The target was a MarR family transcriptional regulator from Chitinophaga: MEKCVNNFESLQFILQVLGGKWKLHILSILYFGKKRFKELEREIEGISAKMLIKELKDLEAAGIVNRQTFNTVPITVEYSLTTGGLTMKPLLEQMNEWAIKFQQTK

The starting binder was a 126-residue nanobody (VHH): QVQLQESGGGLVMTGGSLRLSCAVSGRISSKTIIAWFRQAPGKEREFVSGMRYRRGSTYSADSVKDRFTISRDKTKNTVYLQMNSLKPEDTAVYYCAAGNFSLPLLALNSRNYEYWGQGTQVTVSS

Modelled complex:
């Protein structure tokens, strides 16, 4: 009986979604609801507008963040988690629990 | 060190309103979140609403975000929880808590908070 070969390409998707300095922070904020660009920029200490744009585009391309534009004066752009993006909540909580326990180990 | 003292609990009818106060003293940083948790008998403490004390950003649980509003009065060093359209399932001891968080999502977990008030009872009757 031949062994099945596991494909680890799915794990590399994690880097696309969580990798880098800012994606986790953005996801953490959007978990609580939709936000405008300036709200995200103000809440994430130290991020530049240029970097925030890049991070949001990456998350949108990954299907995790939704971007919606409204024809208001001035034009309003809102970001939110997709239904798929919201499913990451338990994963992020488990990762945090692991990190706390690991750092408390003597 | 941070010290927290809650007040404003009591008995209220379904559909009524109540405002809780949390007096805050001690060392506050740009990362400090002051949050309200609640605990019904036999249940774990659950996150209700929190805010970054210095920056003003707010975060609320989905179950209450349309009915509860968190705010602060920096001149009185007090955080408020305005609770409207109260339901019997809102009955619990409400706690004010403080912790330092880089990521707001971590503020959902009561185990991540270092400082706690004594609690104030809210009872919603039908």
């Amino acid at each position: 009986m031949e062994k099945c070969v596991n494909n680890f390409e799915s794990l590399q998707f994690i880097l696309q979604v969580l990798g880098g300095k800012w994606k986790l922070h953005i996801l953490s904020i959007l978990y609580f609801g939709k936000k405008r660009f300036k709200e995200l920029e103000r809440e994430i200490e130290g991020i530049s507008a240029k970097m925030l744009i890049k991070e949001l585009k990456d998350l949108e391309a990954a299907g995790i963040v939704n971007r919606q534009t409204f024809n208001t004066v001035p034009i309003t752009v809102e970001y939110s988690l997709t239904t798929g993006g919201l499913t990451m909540k338990p994963l992020l909580e488990q990762m945090n629990e692991w990190a706390i326990k690991f750092q408390q180990t003597k | 060190q941070v010290q927290l003292q809650e007040s404003g609990g009591g008995l209220v009818m379904t559909g009524g309103s109540l405002r809780l106060s949390c007096a805050v003293s001690g060392r506050i940083s740009s990362k400090t979140i002051i949050a309200w948790f609640r605990q019904a008998p036999g249940k774990e403490r659950e996150f209700v609403s929190g805010m970054r004390y210095r920056r003003g950003s707010t975060y609320s649980a989905d179950s209450v975000k349309d009915r509860f509003t968190i705010s602060r009065d920096k001149t009185k060093n007090t955080v408020y929880l305005q609770m409207n359209s109260l339901k019997p399932e809102d009955t619990a001891v409400y706690y004010c808590a403080a912790g330092n968080f880089s990521l707001p999502l971590l503020a959902l977990n009561s185990r991540n908070y270092e400082y706690w008030g004594q609690g104030t009872q809210v009872t919603v009757s039908s």

The site was mostly helical. It had a largely nonpolar centre (target Leu24, Ile29, Tyr31, Phe32 and Leu92) and a charged flank (target Arg42, Glu43 and Glu45). The nanobody's CDR3 lay across the centre, its CDR2 met the flank, and its framework Phe47 rested against target Phe32. Residues are numbered sequentially along each chain, not by an antibody scheme.

All structures and effects on binding were computed with a model rather than measured. Each step was compared with the parent, the best design up to that point.

## Step 1: R111E and N112Q

The CDR3 changes R111E and N112Q gave a better predicted binder, which became the parent. Asn112 had only grazed target Asn96 and Ile100, whereas the longer Gln112 packed against Ile100, as binder Asn109 now did too. Arg111 had lacked a steady partner, and Glu111 just reached target Gln104. Elsewhere, binder Asp62 gained a salt bridge to target Lys89, while two CDR3 leucines lost some packing. Covering Ile100 may have helped, although neither change was tried alone.

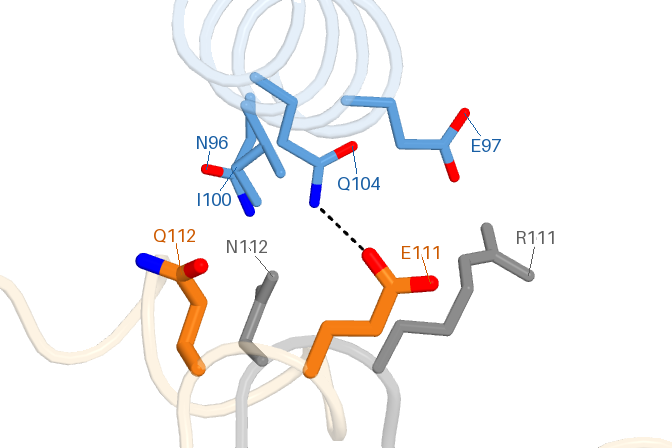
R111E and N112Q near target Asn96, Ile100 and Gln104, with old side chains in gray, new ones in orange and target residues in blue. Dashes in these pictures mark polar contacts in a single prediction; the text counts only contacts that most of the models share.

## Step 2: S30I and P104D

With S30I in CDR1 and P104D in CDR3, computed binding went down sharply. The variant could not be placed reliably on the target. In the parent, Ser30 had hydrogen-bonded to target Glu45, and Pro104 had sat against target Ile29 and Phe32. Burying a carboxylate on that nonpolar surface was a plausible cause.

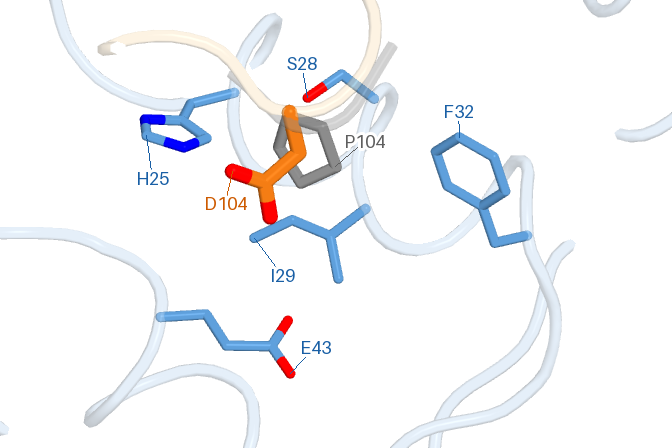
P104D beside target Ile29, Phe32 and Glu43.

## Step 3: Y59L and L108I

Combining Y59L in CDR2 with L108I in CDR3 ranked worse. Leu59 still touched target Phe32 but lost the tyrosine's packing and hydrogen bond with target Glu43. Ile108 kept the leucine's contacts with target Tyr31 and Phe32, which suggested that position 59 was the costlier change.

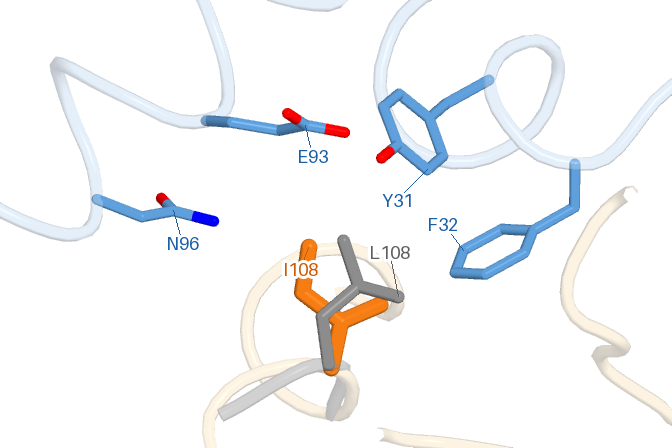
L108I beside target Tyr31 and Phe32.

## Step 4: L106S

The single CDR3 change L106S made a poorer predicted binder. Serine formed a hydrogen bond to target Asn96, which leucine had only brushed. However, binder Phe47 lost its packing against target Phe32, and binder Leu103 lost target Leu24. The new polar bond apparently did not make up for these nonpolar contacts.

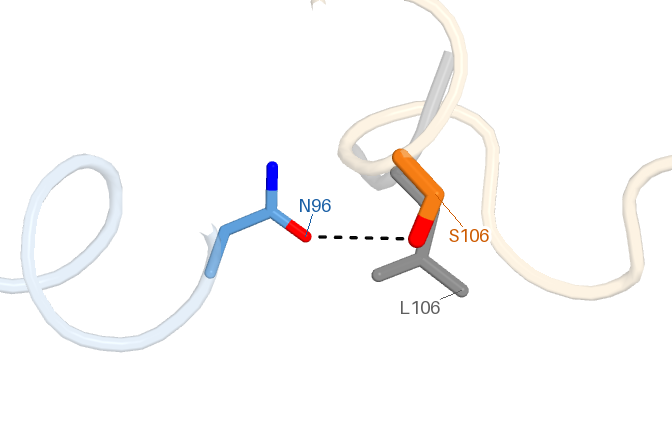
L106S beside target Asn96.

## Step 5: S30E

S30E in CDR1 left computed binding about the same, and the parent was kept. The serine's hydrogen bond to target Glu45 disappeared, and Glu30 found no steady partner, perhaps because like charges repel. Binder Arg55 also lost its contacts with target Glu43 and Glu45, so these interactions seemed to contribute little.

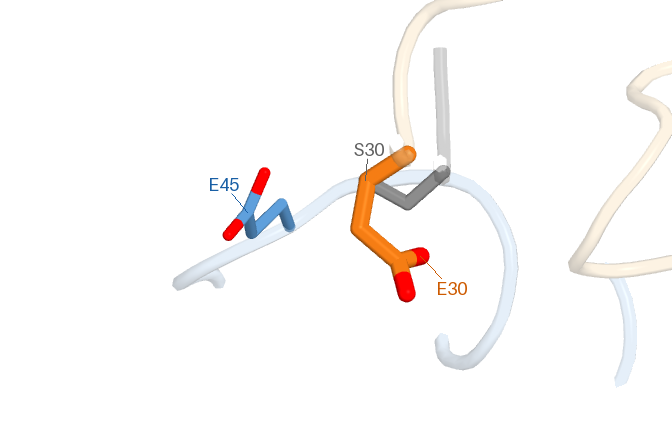
S30E near target Glu45.

## Step 6: Y59W and Q112W

Introducing Y59W in CDR2 and Q112W in CDR3 made the nanobody far less likely to bind, by the model. No dependable complex was predicted. Tyr59 had fitted against target Phe32 and Glu43, and Gln112 against target Ile100. A bulky indole might have disrupted either spot.

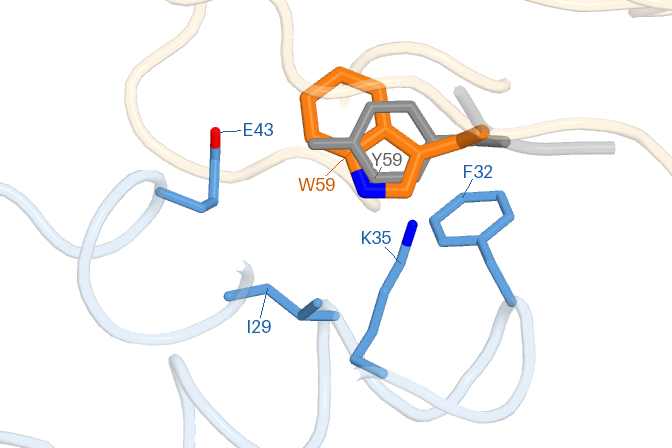
Y59W with target Ile29, Phe32, Lys35 and Glu43.

## Step 7: S57E and L108F

The variant carrying S57E in CDR2 and L108F in CDR3 ranked far worse, and its position on the target was uncertain. Ser57 had hydrogen-bonded to target Glu43, so a glutamate there could have brought two negative charges together. Phenylalanine may also have been too large for the space that Leu108 filled against target Tyr31 and Phe32.

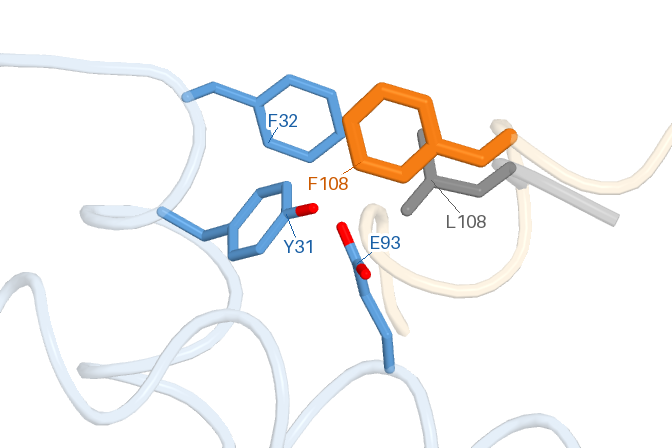
L108F with target Tyr31, Phe32 and Glu93.

## Step 8: Y59K and N109Y

Y59K in CDR2, together with N109Y in CDR3, produced a much poorer predicted binder. The model found no convincing arrangement of the two chains. Although lysine could in principle pair with target Glu43, it lacked the ring that Tyr59 had laid against target Phe32. Tyrosine also added bulk where Asn109 had met target Ile100, and either change could have been responsible.

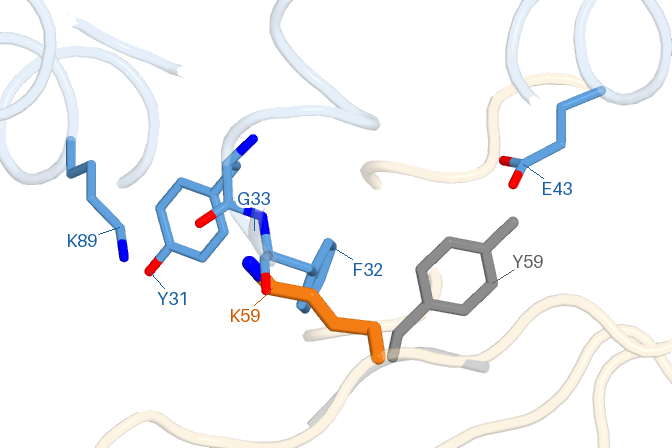
Y59K, laid onto the parent's pose, near target Phe32 and Glu43.

## Step 9: R55D and P104V

R55D in CDR2 and P104V in CDR3 ranked about level with the parent and were not retained. Arg55 had formed a salt bridge with target Glu45, and Asp55 paired with target Arg42 instead, while binder Lys31 took over Glu45. Val104 preserved the proline's packing on target Ile29 and Phe32. Hydrogen bonds to target His25 and Glu43 were lost, so gains and losses may have cancelled.

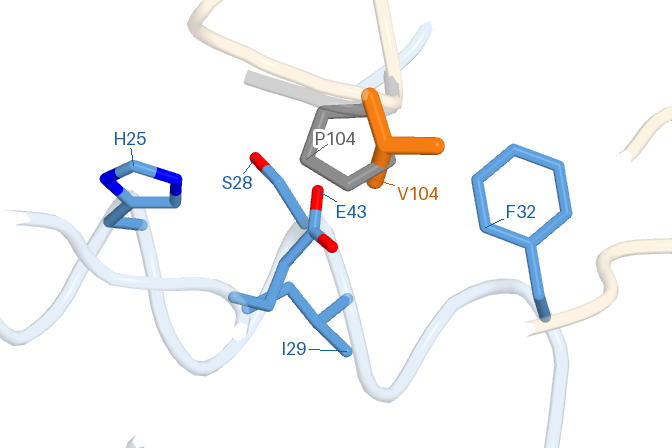
P104V beside target Ile29 and Phe32.

## Step 10: P104I and L105M

Computed binding hardly moved with the CDR3 changes P104I and L105M, so the parent stayed. Ile104 covered target Ile29 and Phe32 as proline had. Met105 kept the leucine's packing on target Ser28, Tyr31 and Leu92 and extended to Glu93 and Asn96, its backbone hydrogen bond shifting from Ser28 to Asn96. Binder Arg55 lost its contacts. Both changed positions appeared to tolerate another nonpolar side chain.

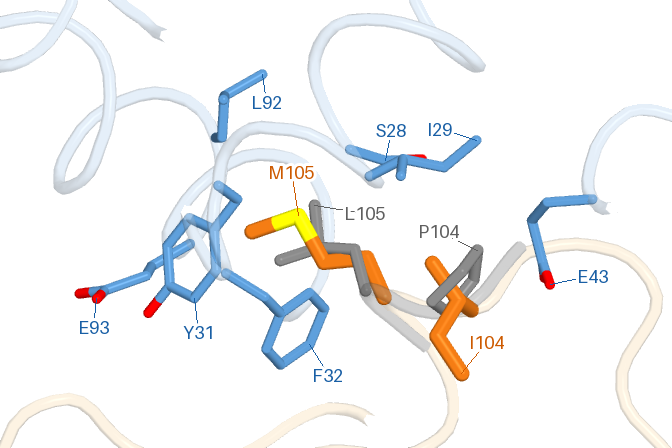
P104I and L105M among target Ser28, Ile29, Tyr31, Phe32 and Leu92.

## Step 11: K31R and R55G

With K31R in CDR1 and R55G in CDR2, the nanobody was about as likely to bind, by the model, and neither change was kept. Binder Arg31 just reached target Glu45, where lysine had made no steady contact. Gly55 only brushed target Arg42 and gave up the arginine's bonds to target Glu43 and Glu45, again suggesting that they were dispensable.

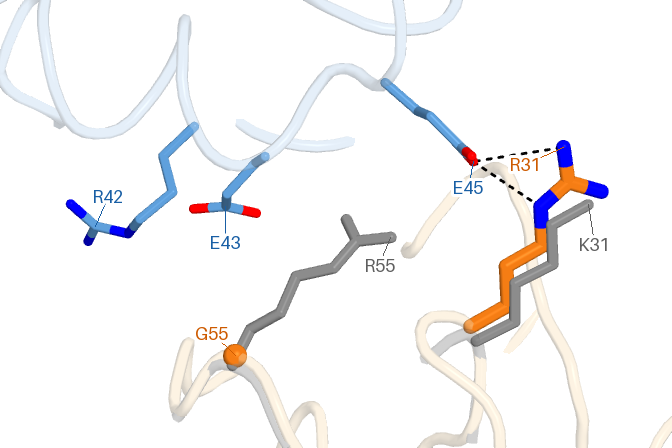
K31R and R55G near target Arg42, Glu43 and Glu45.

## Step 12: S102T and L103H

The CDR3 pair S102T and L103H made no clear difference to the ranking, leaving the parent in place. Thr102 kept the hydrogen bond to target His25, as expected for a bond made through the binder's backbone. His103 still packed on His25 but lost the leucine's contact with target Leu24. New packing of binder Leu106 on target Ile100 may have compensated.

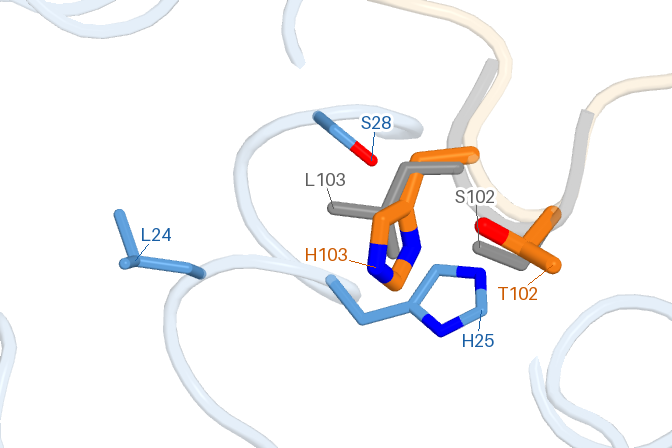
S102T and L103H beside target Leu24, His25 and Ser28.

## Step 13: R55T

Computed binding went up with R55T in CDR2, and this variant became the parent. Threonine gave up the salt bridge to target Glu45, packed against target Arg42 and hydrogen-bonded to target Glu43, whose backbone the arginine had bound. Binder Tyr59 gained packing on target Ile29, and binder Leu103 regained target Ser28. The short, branched side chain may have let the nanobody settle more closely onto the centre of the site.

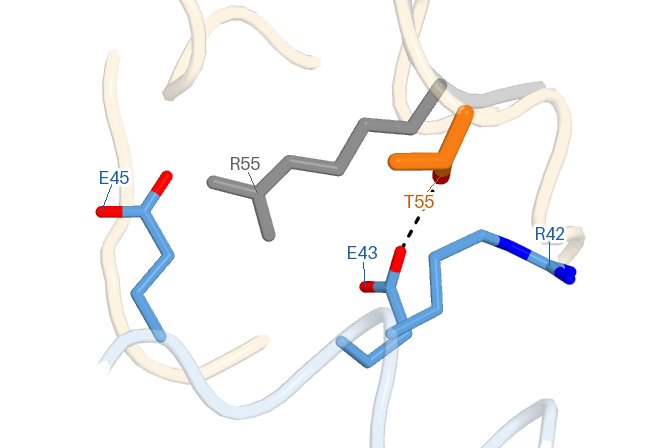
R55T beside target Arg42, Glu43 and Glu45.

## Step 14: Y59I and Q112M

Y59I in CDR2 with Q112M in CDR3 ranked far worse. Met112 packed on target Ile100 as glutamine had. Ile59 kept target Phe32 but lost the packing on target Ile29 and the hydrogen bond to target Glu43, and binder Phe47 also came away from Phe32. The contacts pointed to the missing tyrosine, without excluding a cost from methionine.

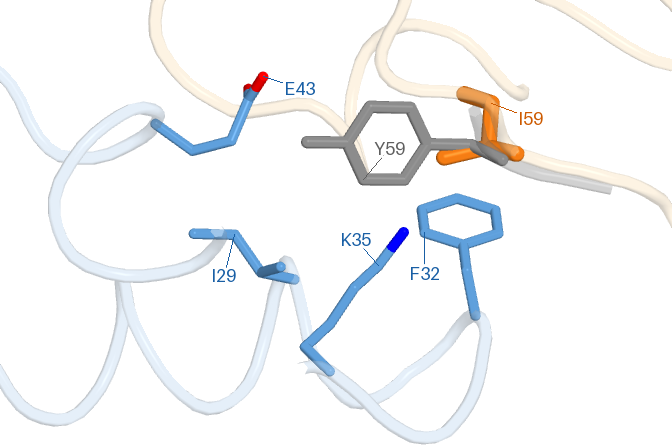
Y59I with target Ile29, Phe32 and Glu43.

## Step 15: T55Q

T55Q in CDR2 yielded a poorer predicted binder. Glutamine held neither of the threonine's contacts, with target Arg42 and Glu43, and the packing on target Ile29 and Ser28 that had arrived with Thr55 disappeared. Polarity alone seemed insufficient here, and the longer, more flexible side chain probably fitted less well.

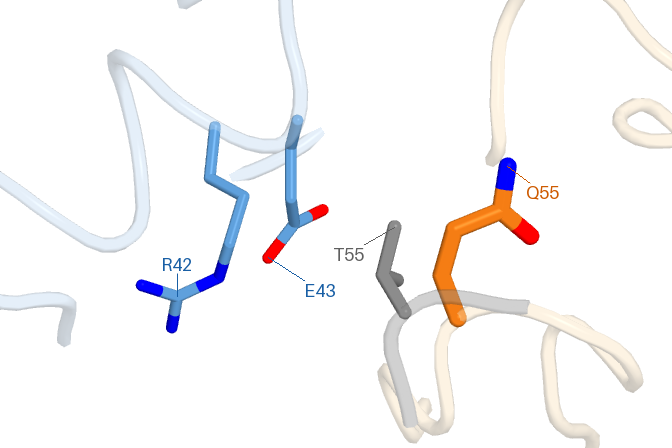
T55Q near target Arg42 and Glu43.

## Step 16: Y53W and T58D

The CDR2 changes Y53W and T58D made the nanobody more likely to bind, by the model, and both were carried forward. Asp58 kept the threonine's backbone hydrogen bond to target Lys35 and added a salt bridge with it. Binder Arg54 gained a hydrogen bond to the backbone of target Arg42 and a salt bridge with target Glu45. Neither Tyr53 nor Trp53 made steady contact, so charge pairing was the simpler explanation, although an indirect effect of tryptophan remained possible.

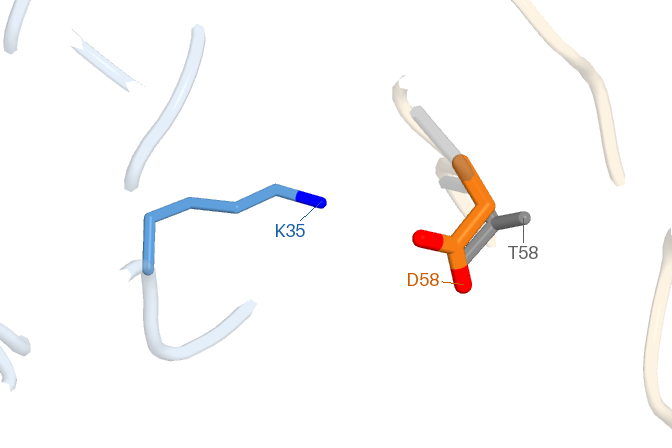
T58D beside target Lys35.

## Step 17: T55S and Y59W

After T55S and Y59W in CDR2, computed binding fell steeply. Ser55 reproduced the threonine's contacts. Trp59 packed on target Phe32 and Glu43 but lost target Ile29 and the hydrogen bond to Glu43, while binder Arg54 let go of target Arg42 and Glu45. New hydrogen bonds from binder Ser57 did not rescue the variant. The indole probably could not match the tyrosine's fit.

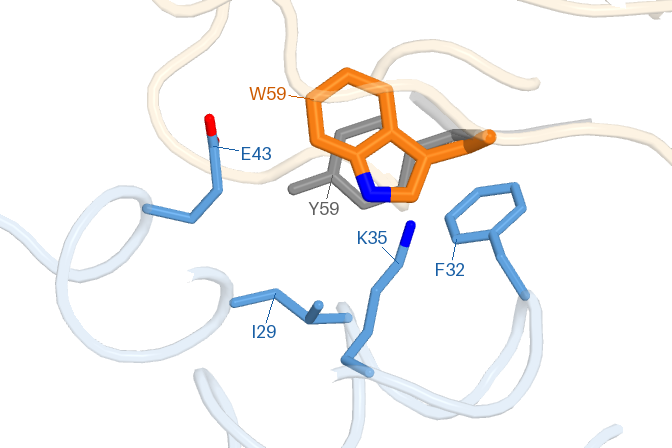
Y59W among target Ile29, Phe32, Lys35 and Glu43.

## The resulting design

The best design came from step 16, carried Y53W, R55T, T58D, R111E and N112Q, and ranked far better than the start, with a confidently predicted interface: QVQLQESGGGLVMTGGSLRLSCAVSGRISSKTIIAWFRQAPGKEREFVSGMRWRTGSDYSADSVKDRFTISRDKTKNTVYLQMNSLKPEDTAVYYCAAGNFSLPLLALNSEQYEYWGQGTQVTVSS

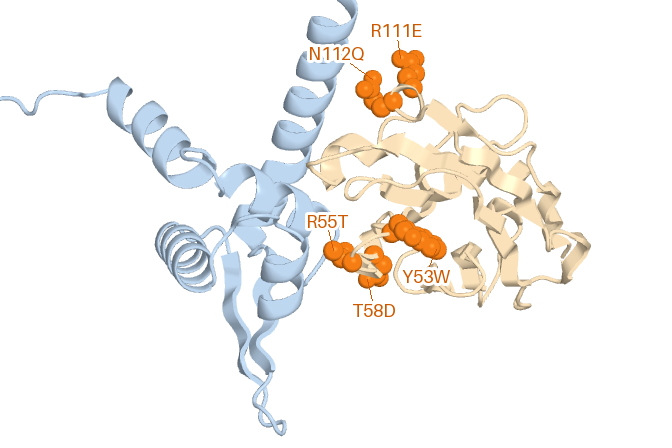
The whole final complex, with the target in pale blue, the binder in pale orange and side chains that differ from the start as orange spheres.

At the centre of the site, the predictions favored nonpolar CDR3 side chains of moderate size: Pro104 on target Ile29 and Phe32, Leu105 on target Tyr31 and Leu92, and Leu108 on target Tyr31 and Phe32, supported by framework Phe47. Valine or isoleucine at 104 and methionine at 105 were tolerated. Binder Tyr59 linked this centre to the charged flank, packing on target Ile29 and Phe32 while hydrogen-bonding to Glu43. Every variant that replaced it ranked worse, although each carried a second change.

Around the centre, the predictions favored a compact threonine at 55 and complementary charges, with binder Arg52, Arg54, Asp58 and Asp62 facing target Glu43, Glu45, Lys35 and Lys89, respectively. They also favored the pair Glu111 and Gln112, which in the final design hydrogen-bonded to target Gln104 and packed on target Ile100.

The predictions argued against replacing Tyr59, and against serine at 106 or glutamine at 55. Acidic residues at 57 or 104 and large aromatics at 108, 109 or 112 also appeared best avoided, though that evidence came only from paired changes.